The target is tubulin-specific chaperone A from Sordariomycetes: MPPPSQLAIATSSVNRLLKEEASYHKELEQEEAKVQALKDKIDAGSEDENATYMLKQQQTALEQTKAVFEPLRQNIATAVEKLEEQLAVSEQLNAPQEQVQQAKETLAKGKATQTDA

The starting design is a 90-residue minibinder: MRELLRELREVAAELREVIRLERDPDFKRFLQEYLRKLERAIRRAEEIVRDPYLGMPGEVALFAMMATLLINNVRLRIALAEEMRRRAAQ

Folding the sequences together gives this model.
Amino acid sequence: MPPPSQLAIATSSVNRLLKEEASYHKELEQEEAKVQALKDKIDAGSEDENATYMLKQQQTALEQTKAVFEPLRQNIATAVEKLEEQLAVSEQLNAPQEQVQQAKETLAKGKATQTDA
Amino acid sequence: MRELLRELREVAAELREVIRLERDPDFKRFLQEYLRKLERAIRRAEEIVRDPYLGMPGEVALFAMMATLLINNVRLRIALAEEMRRRAAQ
Repeated sequence: MPPPSQLAIATSSVNRLLKEEASYHKELEQEEAKVQALKDKIDAGSEDENATYMLKQQQTALEQTKAVFEPLRQNIATAVEKLEEQLAVSEQLNAPQEQVQQAKETLAKGKATQTDA
Repeated sequence: MRELLRELREVAAELREVIRLERDPDFKRFLQEYLRKLERAIRRAEEIVRDPYLGMPGEVALFAMMATLLINNVRLRIALAEEMRRRAAQ
């Protein structure tokens, strides 16, 4: 098997980063729900002292998860830019149609996840 | 990456022991969710070790940063679990 082309490498990188972003969004939603559930429990007058400690720890975890998104989005933007570059080069060189089509679909997904999408 | 994988495995083993000792079912479930996050990170690290040519140069660095944050987060949870156990055992 020949080594993967630069177009294939760039396409795979965008796909992996988008999958990671979706995973972190799910994690963020789960952590936000846990923070809210603990707040509701405490506001309802819960006497569970573990709830107070867990709230502090869950809030810290939530902030750490939020901090991941800026570098992740920056890496996605870089990978999308490199995919655009490789797609333009590959079309100039008449790269295989299937590979070009996959790259175009991936590029559209990557651009859709950027800030105003 | 092999060093990061070793650290991820070490922290996961420590967390498994903390989970085993935890008696509060709600806190145990909370800790088990972190164990699942560690297990996902271990699998990703194993993939990177197996295929070092797969990713773009910055992608591996990003994963290493994210895995390090997860390790730090889990260590905070371990410390909390141990402190809560100490308080309960007066």

The site is a largely helical surface of the target, mixing charged, polar and hydrophobic side chains. The binder faces it with its second and third helices and nearby loops. All structures and outcomes here are computed, and none is measured. Each variant carries one binder mutation and is compared with the template, the best design up to that point.

Q: Binder Phe27, in helix 2, rests against target Met54. What comes of mutating phenylalanine 27 to methionine?

A: The mutation is predicted to be neutral and is not kept. Met27 only grazes Met54, suggesting that close aromatic contact here is dispensable.

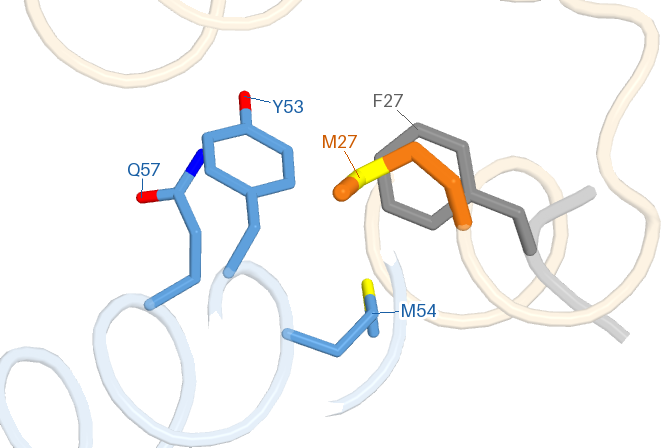
Phenylalanine 27 to methionine near target Met54, with the old side chain gray, the new one orange and target residues blue. Only one of the repeated predictions is pictured each time, with dashes for its possible hydrogen bonds; the discussion ignores those that don't recur across predictions.

Q: In helix 3, binder Leu80 lies against target Tyr53 and Gln57. How does leucine 80 to tryptophan fare?

A: It ranks far better and becomes the template. Trp80 keeps the Tyr53 contact, trades Gln57 for target Glu49 and hydrogen-bonds to target Asn50. The indole probably suits this spot by offering both a broad surface and a hydrogen-bond donor. Contacts shift elsewhere too, including a new salt bridge from binder Asp26 to target Lys41.

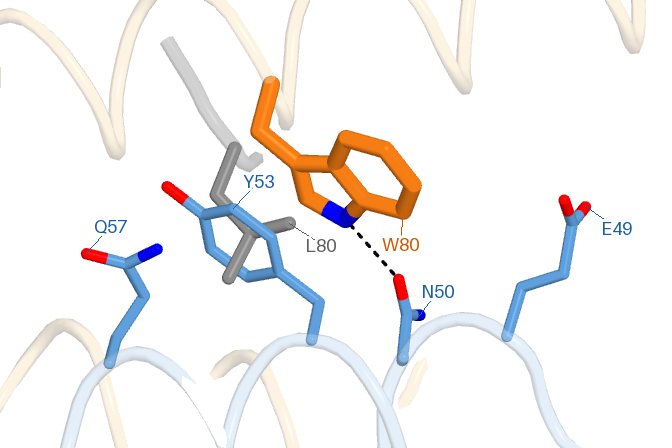
Leucine 80 to tryptophan, with target Glu49, Asn50, Tyr53 and Gln57.

Q: Gly55, in a binder loop, hardly reaches target Arg16. What does glycine 55 to phenylalanine do?

A: This is predicted to be beneficial and is carried forward. Phe55 lies against Arg16. Aromatic rings pair well with arginine, but replacing a flexible glycine may also steady the loop.

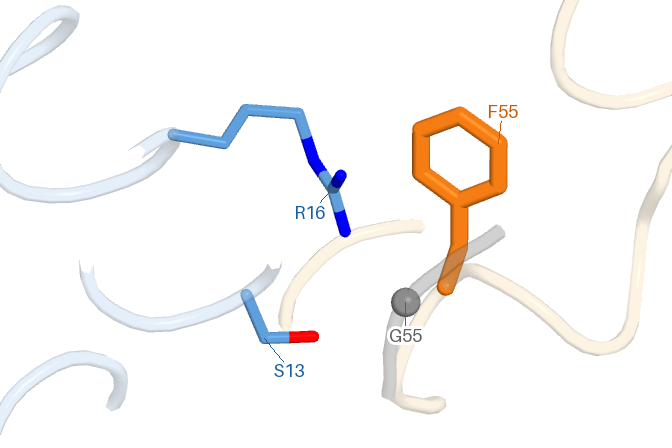
Glycine 55 to phenylalanine, beside target Ser13 and Arg16.

Q: With binder Phe55 now against target Arg16, what follows from phenylalanine 55 to isoleucine?

A: The variant ranks about the same, so Phe55 stays. Ile55 makes little contact with Arg16, which suggests that the earlier gain owes more to replacing glycine than to the ring itself.

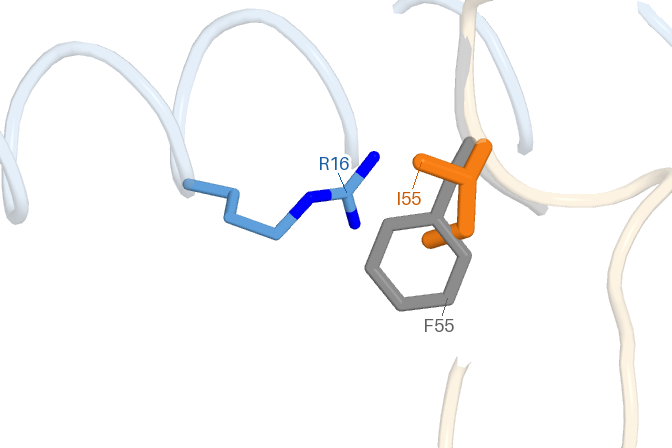
Phenylalanine 55 to isoleucine, beside target Arg16.

Q: Binder Leu54, in the same loop, has a backbone hydrogen bond with target Arg16. What about leucine 54 to tryptophan?

A: The predicted effect is neutral, and leucine remains. Trp54 preserves that bond and spreads over target Pro4, Ala8, Ile9 and Ser12. The contacts do not explain why this added surface brings no gain.

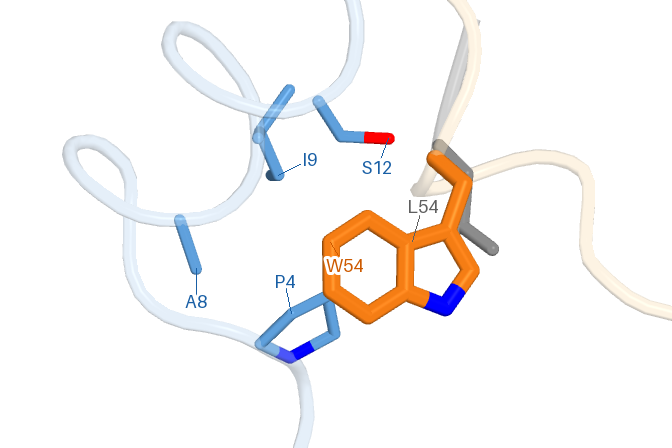
Leucine 54 to tryptophan, with target Pro4, Ala8, Ile9 and Ser12.

Q: Binder Leu62, in helix 3, sits on target Pro71 and Leu72. How does leucine 62 to histidine compare?

A: It ranks level with the template, which stands. His62 only skims the target, while binder Glu59 gains a hydrogen bond to target Ser13 and binder Met66 meets target Tyr24. These gains may offset the lost hydrophobic contact.

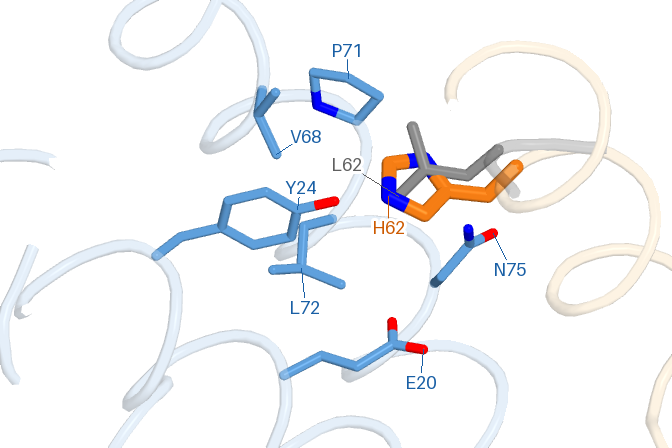
Leucine 62 to histidine, near target Tyr24, Pro71 and Leu72.

Q: Binder Arg44, in helix 2, forms a salt bridge with target Glu20 but also touches the positive target Arg16. What results from arginine 44 to histidine?

A: The ranking hardly moves, and arginine is retained. His44 has only faint contact with Glu20. Losing an attraction and a repulsion together may leave little net change.

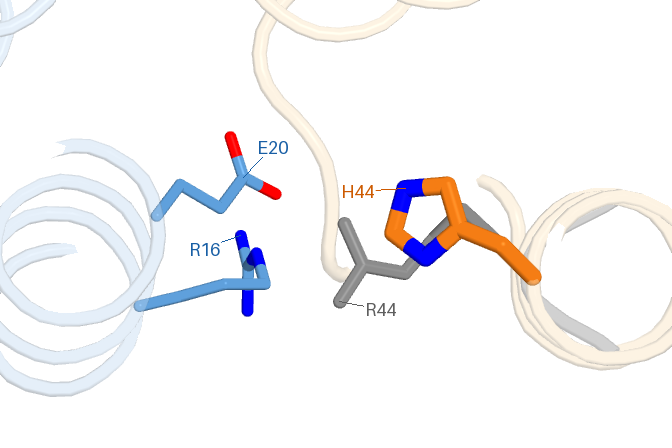
Arginine 44 to histidine, with target Arg16 and Glu20.

Q: Early in helix 2, binder Asp26 pairs with target Lys41. What is the effect of aspartate 26 to glutamate?

A: It is predicted to be neutral and is not adopted. The longer acid keeps the salt bridge and reaches target Met54, but also approaches the negative target Asp48, possibly cancelling any benefit.

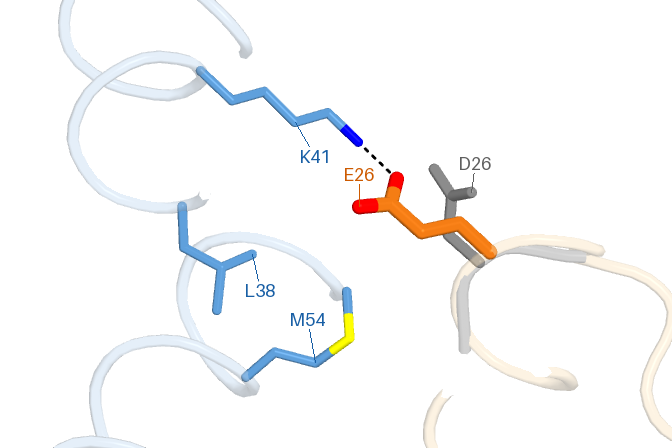
Aspartate 26 to glutamate, with target Leu38, Lys41 and Met54.

Q: Binder Leu69, in helix 3, leans on target Gln64. Where does leucine 69 to alanine rank?

A: About even with the template, which is unchanged. The small Ala69 scarcely reaches Gln64, so the leucine's contact seems to contribute little.

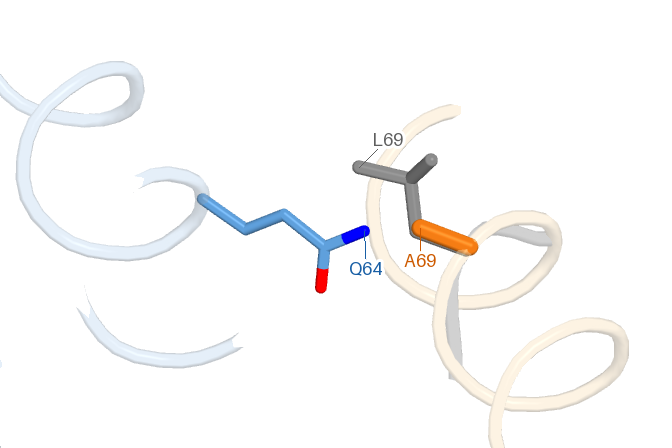
Leucine 69 to alanine, opposite target Gln64.

Q: Binder Asp26 still has its salt bridge to target Lys41. What happens with aspartate 26 to tyrosine?

A: The mutation is predicted to be deleterious and is dropped. Tyr26 gives up the bridge and lies against target Leu38 and Met54. The bulky ring may alter how the binder sits, since distant contacts around target Asn75 also change.

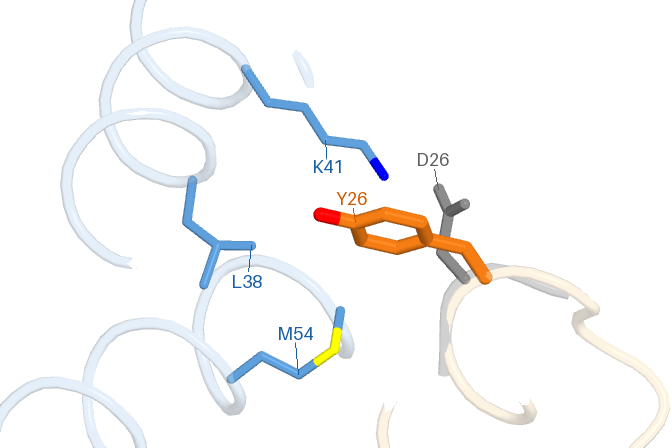
Aspartate 26 to tyrosine, near target Leu38, Lys41 and Met54.

Q: Binder Leu62 makes hydrophobic contact with target Pro71 and Leu72. What does leucine 62 to glutamine bring?

A: No appreciable change in rank, so leucine stays. Gln62 still touches Leu72 and hydrogen-bonds to target Asn75 and the backbone of target Val68. Together with the histidine variant, this suggests that the position tolerates polar side chains.

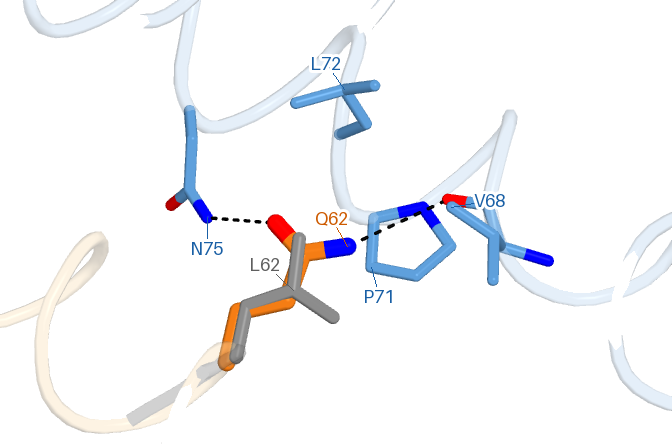
Leucine 62 to glutamine, with target Val68, Pro71, Leu72 and Asn75.

Q: The binder's loop residue Met56 contacts target Ser13 and Ala79. How does methionine 56 to phenylalanine turn out?

A: The prediction is neutral, and the template keeps methionine. Phe56 settles against target Leu17, Asn75, Thr78 and Ala79, apparently exchanging one adequate fit for another.

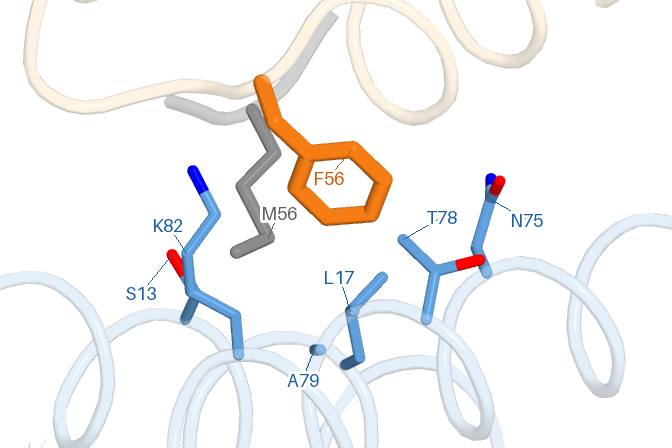
Methionine 56 to phenylalanine, among target Leu17, Asn75, Thr78 and Ala79.

Q: What about aspartate 26 to proline, at the binder position that pairs with target Lys41?

A: This variant ranks alongside the template and is set aside. Pro26 only brushes target Lys41 and Met54, and proline is often tolerated near the start of a helix. The salt bridge thus looks optional, making bulk the likelier problem with tyrosine.

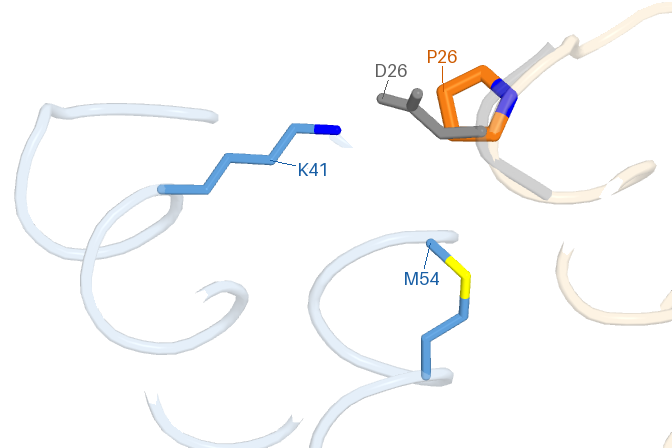
Aspartate 26 to proline, with target Lys41 and Met54.

Q: Binder Glu59, in helix 3, forms a salt bridge with target Arg16, touches target Leu17 and lies near the negative target Glu20. What follows from glutamate 59 to arginine?

A: It ranks worse, and glutamate stays. Arg59 pairs with Glu20 and still touches Leu17, but puts positive charge beside Arg16, which also loses its contact with binder Phe55. Complementing Arg16 appears to matter more here than complementing Glu20.

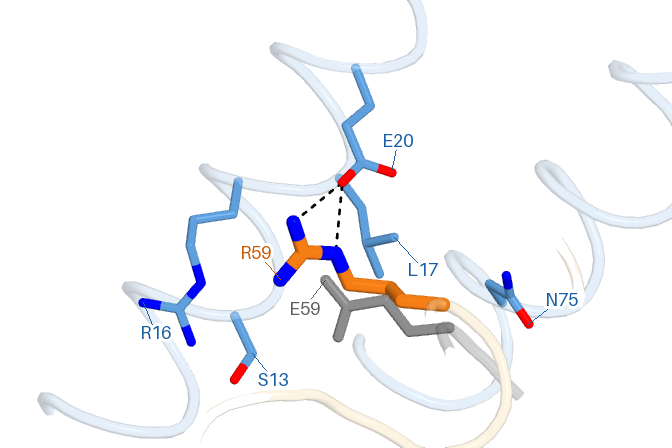
Glutamate 59 to arginine, near target Arg16, Leu17 and Glu20.

Q: Late in helix 3, binder Arg87 forms a salt bridge with target Glu49. How does arginine 87 to asparagine fare?

A: It is predicted to be neutral and is not taken up. Asn87 has no lasting contact with the target, so this peripheral bridge probably adds little.

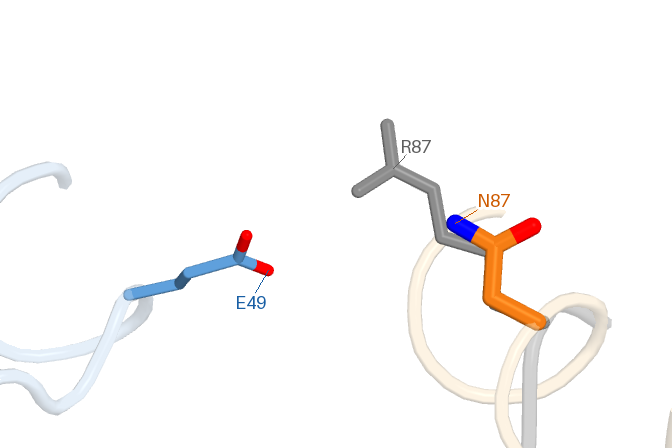
Arginine 87 to asparagine, with target Glu49.

Q: Midway along helix 3, binder Asn73 hydrogen-bonds to target Gln64. What comes of asparagine 73 to isoleucine?

A: The predicted effect is deleterious, so asparagine remains. Ile73 makes only slight contact with Gln64, and its side chain cannot hydrogen-bond. Losing that polar pairing is a plausible cause, although contacts around binder Glu59 also rearrange.

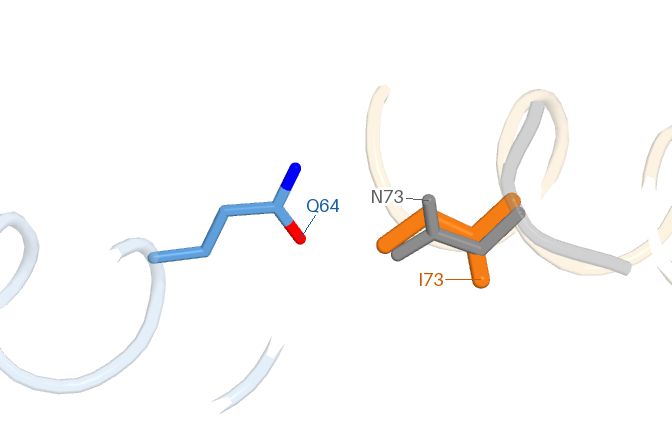
Asparagine 73 to isoleucine, opposite target Gln64.

Q: Binder Arg77, in helix 3, lies along target Tyr53 and Gln57 and hydrogen-bonds to the latter's backbone. What does arginine 77 to glutamine do?

A: The variant ranks better and becomes the template. Gln77 touches and hydrogen-bonds to Gln57 and has a backbone hydrogen bond with Tyr53. Binder Phe30 now reaches Gln57 as well. The shorter, uncharged side chain may let both binder helices fit more closely around that residue.

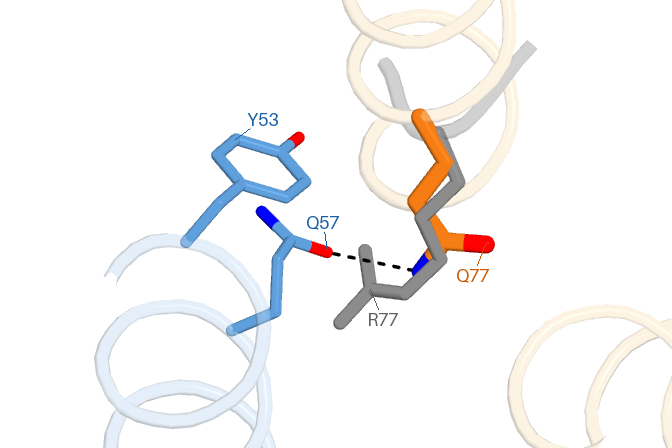
Arginine 77 to glutamine, with target Tyr53 and Gln57.

The best design overall combines Phe55, Gln77 and Trp80, ranks far better than the start and has a confidently predicted interface: MRELLRELREVAAELREVIRLERDPDFKRFLQEYLRKLERAIRRAEEIVRDPYLFMPGEVALFAMMATLLINNVRLQIAWAEEMRRRAAQ

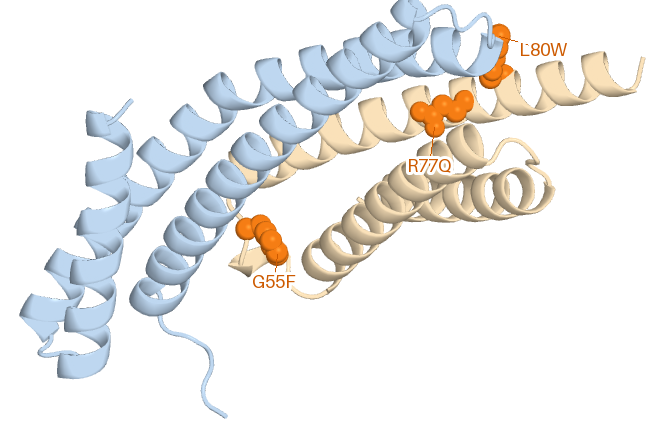
The final complex, with the target pale blue, the binder pale orange and side chains that differ from the start as orange spheres.

Against this target, the predictions favor three main areas of contact. At target Glu49, Asn50, Tyr53 and Gln57, they favor a large aromatic that can donate a hydrogen bond at binder position 80, the source of the largest gain, and a neutral amide at 77. At target Gln64, they favor a hydrogen-bonding side chain at binder position 73. Around target Arg16, they favor an acid at binder position 59 and a substantial hydrophobic residue, aromatic or branched, at 55.

Binder positions 27, 44, 54, 56, 62, 69 and 87 tolerate the substitutions tried, and extra contact alone does not ensure a better rank. The binder residues to avoid, by these predictions, are glycine at 55, arginine at 59, a nonpolar residue such as isoleucine at 73 and a bulky ring such as tyrosine at 26.